Researcher: The target is a helix-turn-helix domain-containing protein from Actinomycetes: MKTRGAERAQERAVLKAAYESGASIRALAAAHGHSYGYVHDALTETGTQLRGRGGPNNRNPVPPSQG
The starting binder is an antibody Fv: VH: EVQLVQSGAEVKKPGSSVKVSCKASGGTFRNYDISWVRQAPGQGLEWMGVIFVREGVTNYAQKFQGRVTITADESTSTAYMELSSLRSEDTAVYYCAREKPNNEDGGALLYWGQGTLVTVSS VL: NFMLTQPHSVSESPGKTVTISCTRSSGSIYKSDVQWYQQRPGSAPTTVIYDDNKRPSGVPDRFSGSIDSSSNSASLTISGLKTEDEADYYCQSTDGDTLHDVFGGGTKLTVL

Modelled complex:
């Protein structure tokens, strides 16, 4: 029987790989039966560079366009 | 660029079903998240649900759970929304909308179809 | 789901600035990005602001979005108001627990 740590690490690896292949956090949450926050945390805690949207760290204003 | 073209207007009897199509062009359809949003006459926008085409997963608003079915056909790049047990209050314009592809978290509806009027009358 | 509350209508003169509010009923406004949609009569909605403060290509920079944690609200600001801006405006966000999209009730902007 796998430990809870091994199962969690395996699930996080699956989430990370899927996200890096183009899945959104919302899509992964729906597909795996988790909240948005759970998937967001799983991705950040595995060092995944997020594309945007979600928690407080994504609320900073974007600098104005120079165009 | 991304375009969403919906099927034409429909007139339906109470108790029947309607299936609205939404054909996408531009981009890679498998990577689309397609939401359906309706608007009754003189009313606001009401979210019905979403399909995450890549994952094959749907998520429906509580109000429509049990009556709505959202599907996608990758071979034709077409999403569908079917609403059953129609009532007069289901008279509305039904929109499909694609979430922003670079917004990997979902939720931002950047591309909208032209809308499909469904009239439910006895 | 939380609710997003908008004023029913706002009005202002051409050339002036208008701000439309969008107040979240429970949980922090910072929990999810806020989008804004413009809908002219008889037309499909179009996106004017996404991810709180970003503009899609083709949307003029007189449209801006902001978030205020003290009032738990988002705002759409339109400066240099033009008669063509007369439309309904909807805010939208996503509930992180249910994963549902939530729309505000809409605001009719009249340009007088």
Where do they meet?

Modeller: All structures and binding outcomes here are computed predictions, with no assay behind them. H: and L: mark the binder's heavy and light chains, target residues have no prefix, and each chain is numbered sequentially. CDR-H2 lies against a target helix bearing Ala27, Ala30 and Ala31. H:Glu99 and L:Asp101 form salt bridges with Arg26, both CDR3 loops meet Tyr36, and other acidic residues reach Arg51, Arg53 and Arg59.

Researcher: What does H:Asp33Phe do? This CDR-H1 aspartate only grazes Ser24.

Modeller: The mutant is predicted to bind far worse than the start. It has no reliable pose, so a lack of room for the ring is only a guess.

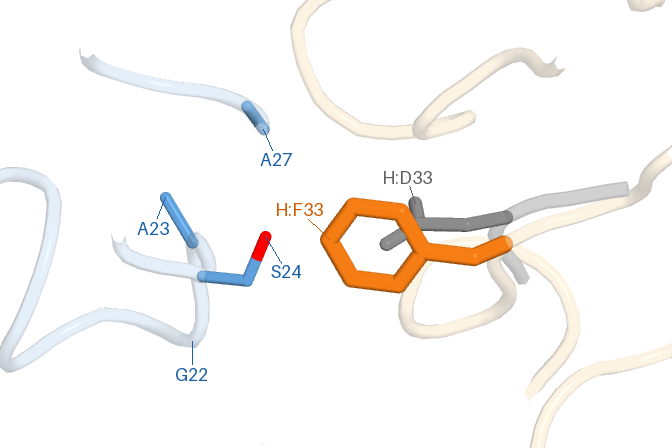
H:Asp33Phe, with the old side chain gray, the new one orange, and target Gly22, Ala23, Ser24 and Ala27 blue. Each close-up shows one of several predicted models, with close polar atoms joined by dashes; the text follows the consensus of the predictions, so the two can differ.

Researcher: And H:Val57Phe, in CDR-H2, where valine rests on Ala30 and Ala31?

Modeller: It scores below the start and cannot be placed with confidence. Alanines make a shallow helix surface, which a large ring may crowd.

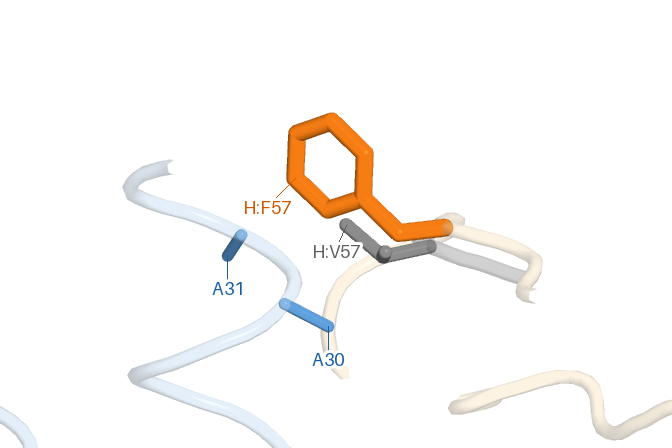
H:Val57Phe beside target Ala30 and Ala31.

Researcher: H:Asn103Ser changes a CDR-H3 residue with no lasting target contact. Does it matter?

Modeller: Predicted affinity rises, making this the best design so far. The pose shifts, and H:Ser103 and H:Asn102 gain backbone hydrogen bonds to Arg51, as does L:Tyr30 to Arg53. H:Glu104 trades Tyr19 for Leu50. The smaller side chain may let the loop settle against the target.

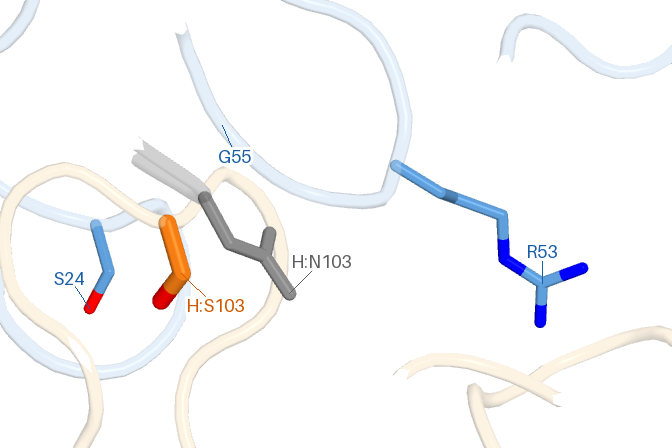
H:Asn103Ser with target Ser24, Arg53 and Gly55.

Researcher: Keeping that serine, what about H:Val57Ile, over Ala30 and Ala31?

Modeller: It underperforms the best design so far in silico. Isoleucine touches both alanines, but the binder moves and loses the new backbone bonds to Arg51 and Arg53. Even one extra carbon seems to disturb the fit elsewhere.

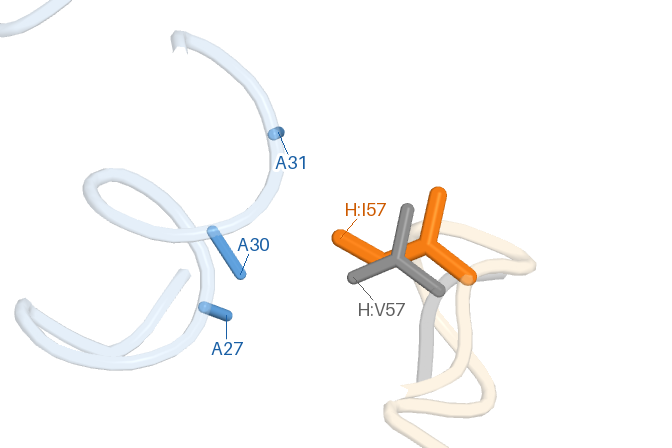
H:Val57Ile with target Ala27, Ala30 and Ala31.

Researcher: How does H:Val57Leu fare against those alanines?

Modeller: It is expected to be a much weaker binder, and no dependable pose emerges. Leucine branches farther from the backbone and may need more room than the helix leaves.

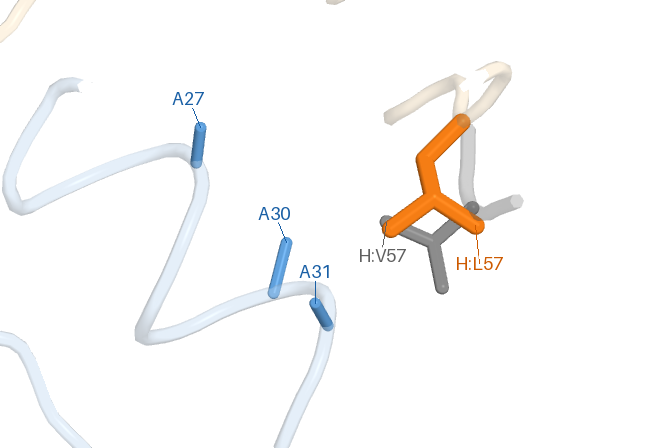
H:Val57Leu near target Ala27, Ala30 and Ala31.

Researcher: And a charge on the same patch, H:Val57Glu?

Modeller: Predicted affinity falls sharply, and the placement is uncertain. Glutamate is longer than valine, and alanine methyl groups probably cannot compensate a carboxylate for losing water.

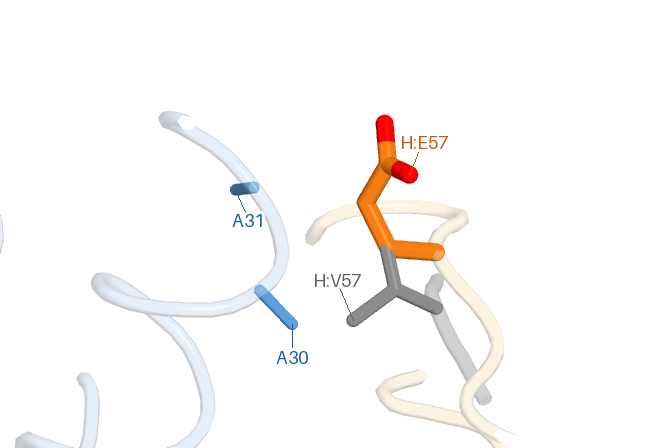
H:Val57Glu beside target Ala30 and Ala31.

Researcher: Nearby in CDR-H2, H:Glu55 now touches Ala31. What comes of H:Glu55Met?

Modeller: It scores level with the best design so far, so glutamate stays. Methionine covers Ala27, Leu28 and Ala31, and H:Arg54 reaches Ala23. The cost of ordering a flexible side chain may cancel the added packing.

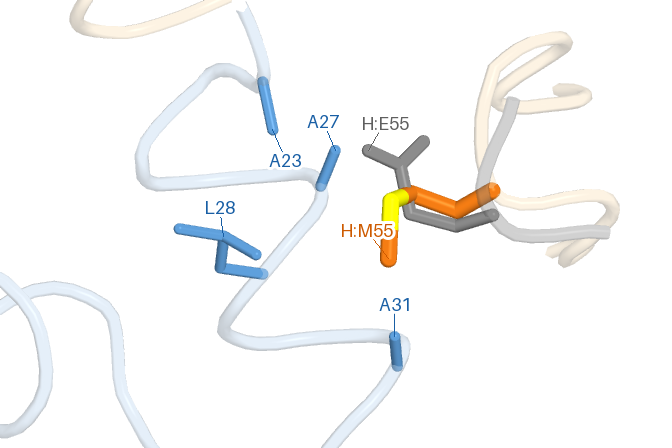
H:Glu55Met with target Ala23, Ala27, Leu28 and Ala31.

Researcher: Its neighbour lies against Gly22. What about H:Arg54Leu?

Modeller: That mutant is predicted to bind worse. The pose changes, and leucine finds no consistent partner, perhaps because it lacks arginine's reach to that target loop.

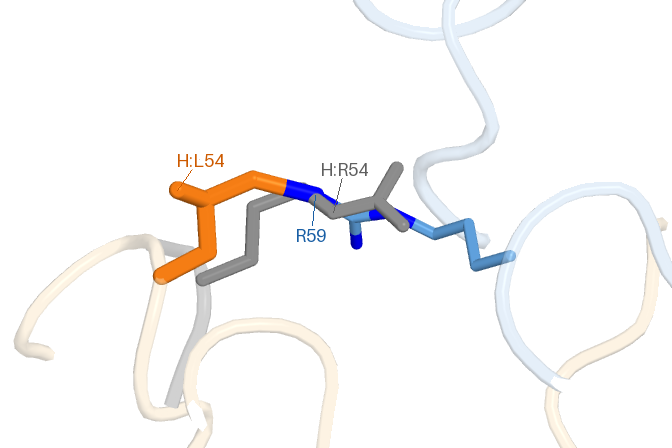
H:Arg54Leu with target Arg59, the old binder overlaid on the new pose.

Researcher: In CDR-L3, L:Leu99 nestles among Arg26, Ala29, Ala30 and Tyr36, with a backbone hydrogen bond to Arg26. How does L:Leu99Ile do?

Modeller: It scores below the best design so far. Isoleucine loses Ala30 and the backbone bond, the binder shifts, and a salt bridge from L:Asp52 to Arg53 breaks. Branching next to the backbone probably fits this hollow less well.

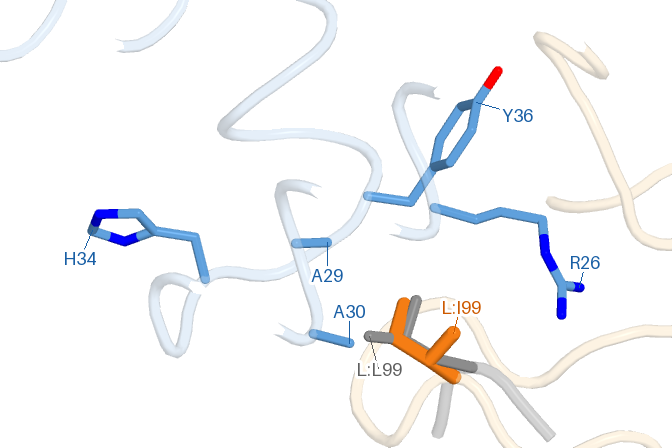
L:Leu99Ile among target Arg26, Ala29, Ala30 and Tyr36.

Researcher: And L:Leu99Tyr, in that same hollow?

Modeller: It underperforms badly in silico. There is no trustworthy pose to inspect, but the ring may be too big for a space that suits leucine.

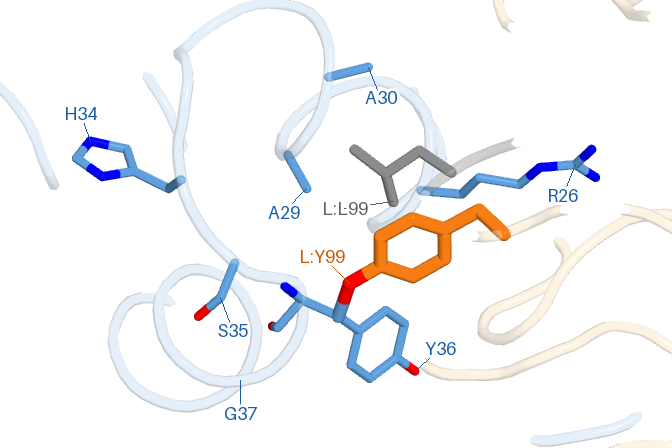
L:Leu99Tyr with target Arg26, Ala29, Ala30 and Tyr36.

Researcher: H:Asp105, in CDR-H3, packs against and hydrogen-bonds to Tyr36 while pairing with Arg53. What does H:Asp105Glu do?

Modeller: It is expected to be a stronger binder and becomes the best design so far. In a shifted pose, glutamate keeps the Tyr36 packing and Arg53 salt bridge, and exchanges the Tyr36 hydrogen bond for a backbone-to-backbone bond with Arg26. H:Glu104 gains bonds to Tyr19 and Arg51, and L:Asp33 pairs with Arg59, though L:Ser32 and L:Asp52 lose bonds to Arg53. The extra length may preserve the charge pair while the loop repositions.

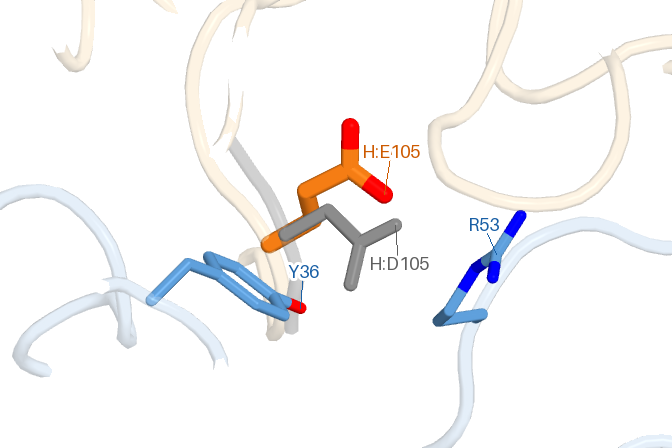
H:Asp105Glu beside target Tyr36 and Arg53.

Researcher: With that carried forward, H:Glu55 touches Ala27 and Ala31. What about H:Glu55Phe?

Modeller: This mutant outperforms the best design so far in silico and replaces it. The ring spans Ala23, Ala27, Leu28 and Ala31, and H:Arg54 meets Ala23, while L:Asp33 releases Arg59. A rigid, flat ring probably covers this nonpolar patch at less cost than flexible methionine, although the two edits sit in different backgrounds.

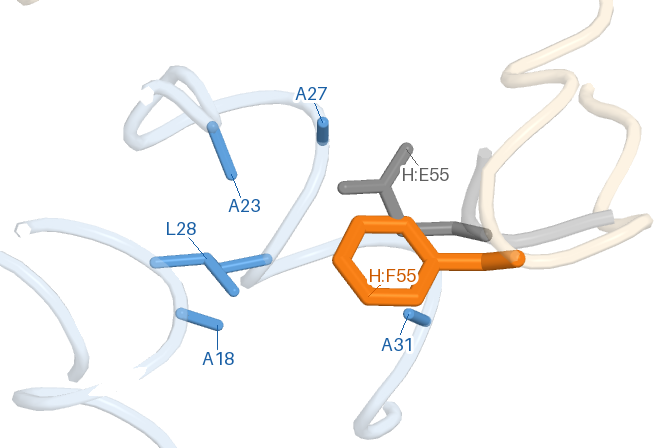
H:Glu55Phe with target Ala23, Ala27, Leu28 and Ala31.

Researcher: In CDR-L2, L:Asp51 just brushes Gly54 and Gly55. How does L:Asp51Leu compare?

Modeller: Predicted affinity falls. Leucine leans on Arg53, and H:Asp33 gains a hydrogen bond to Ser24, so the contacts don't explain the drop. Removing negative charge near an arginine-rich loop may contribute.

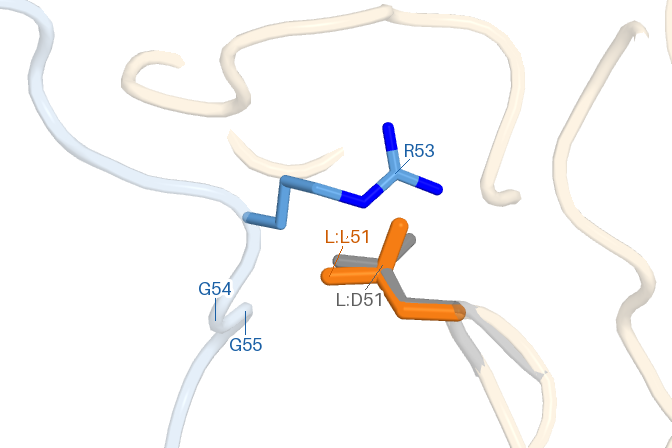
L:Asp51Leu with target Arg53, Gly54 and Gly55, the old binder overlaid on the new pose.

Researcher: And L:Asp52Asn? That aspartate touches Gly54 and hydrogen-bonds to the Gly55 backbone.

Modeller: Predicted binding is essentially unchanged, and the edit is not kept. Asparagine only skims both glycines, suggesting those contacts contribute little.

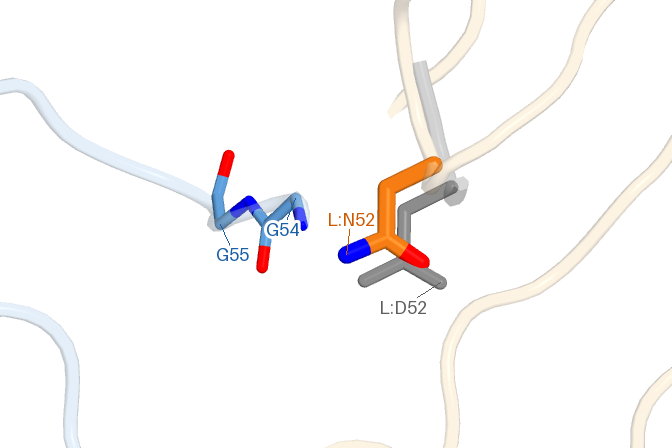
L:Asp52Asn beside target Gly54 and Gly55.

Researcher: What of L:Lys54Tyr, in the same binder loop, where lysine hardly reaches Arg53?

Modeller: It scores about the same, so lysine stays. Tyrosine lies against Arg53, Gly54 and Pro61, and L:Tyr50 and L:Asp51 gain contacts as the pose moves. However, Arg53 loses its bonds to H:Glu105, L:Tyr30 and L:Lys31. The gains and losses plausibly cancel.

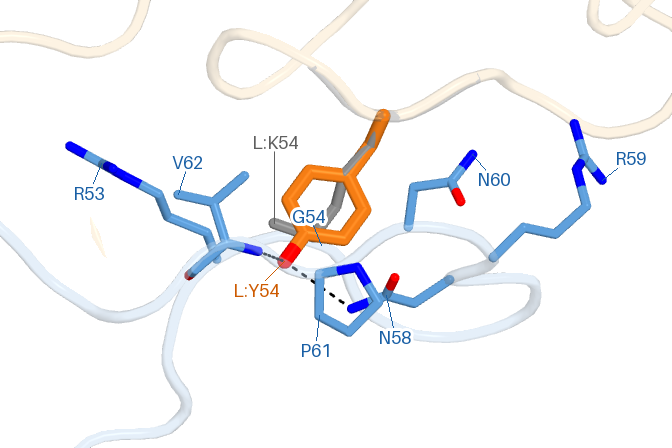
L:Lys54Tyr with target Arg53, Gly54 and Pro61, the old binder overlaid on the new pose.

Researcher: L:Gly96, in CDR-L3, bonds backbone to backbone with Tyr36. What happens with L:Gly96Phe?

Modeller: Predicted affinity holds steady, and glycine is retained. Packing against Tyr36 replaces the hydrogen bond, while H:Glu105 gains packing on Arg53 and H:Glu104 loses its bond to Arg51. It looks like an even exchange.

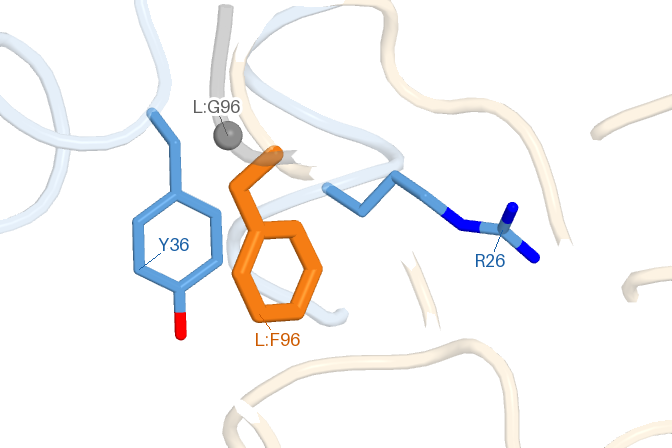
L:Gly96Phe near target Arg26 and Tyr36.

Researcher: And H:Glu99Trp, at the CDR-H3 salt bridge to Arg26?

Modeller: It is predicted to bind worse than the best design so far. Tryptophan rests on Arg26 but cannot balance its charge. The binder shifts, gaining contacts with Gly22 and Ser24 but losing CDR-H3 backbone bonds to Arg51 and Ile25. Lost charge and added bulk could both be responsible.

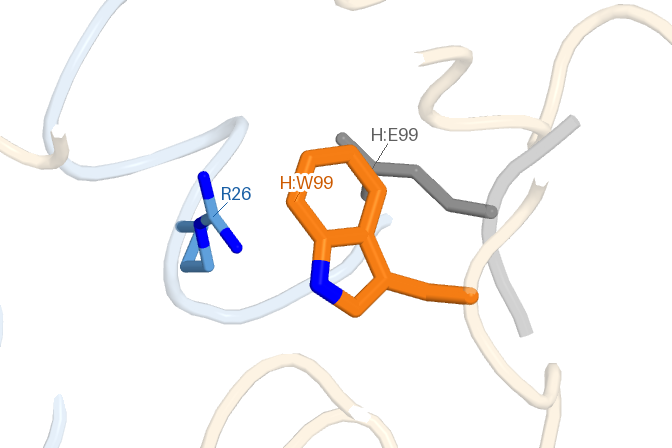
H:Glu99Trp beside target Arg26.

Researcher: Which design ranks highest overall?

Modeller: The one combining H:Asn103Ser, H:Asp105Glu and H:Glu55Phe, which has a confidently modelled interface and is predicted to bind far better than the start: VH: EVQLVQSGAEVKKPGSSVKVSCKASGGTFRNYDISWVRQAPGQGLEWMGVIFVRFGVTNYAQKFQGRVTITADESTSTAYMELSSLRSEDTAVYYCAREKPNSEEGGALLYWGQGTLVTVSS VL: NFMLTQPHSVSESPGKTVTISCTRSSGSIYKSDVQWYQQRPGSAPTTVIYDDNKRPSGVPDRFSGSIDSSSNSASLTISGLKTEDEADYYCQSTDGDTLHDVFGGGTKLTVL

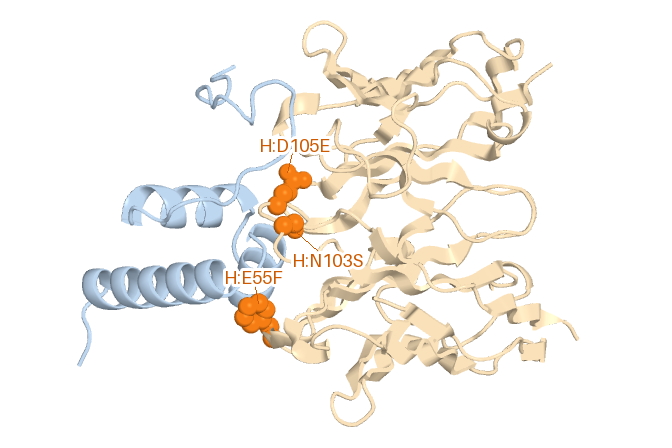
The final complex, target pale blue and binder pale orange, with side chains that differ from the start as orange spheres.

Researcher: So what does this target want from a binder?

Modeller: On the alanine-rich helix, the predictions favor closely fitted nonpolar side chains: phenylalanine at H:55 alongside H:Phe52, compact valine at H:57, and leucine at L:99 between the helix and Tyr36.

Around the arginines they favor acids, with H:Glu99 and L:Asp101 at Arg26, and H:Glu105 and L:Asp33 at Arg53. A small serine at H:103 appears to help the CDR-H3 backbone meet Arg51.

They disfavor enlarging H:Val57, reshaping L:Leu99, shortening H:Arg54 to leucine, and replacing H:Asp33, H:Glu99 or L:Asp51 with bulky nonpolar residues. Extra packing alone need not raise predicted affinity, especially when it costs hydrogen bonds or salt bridges elsewhere.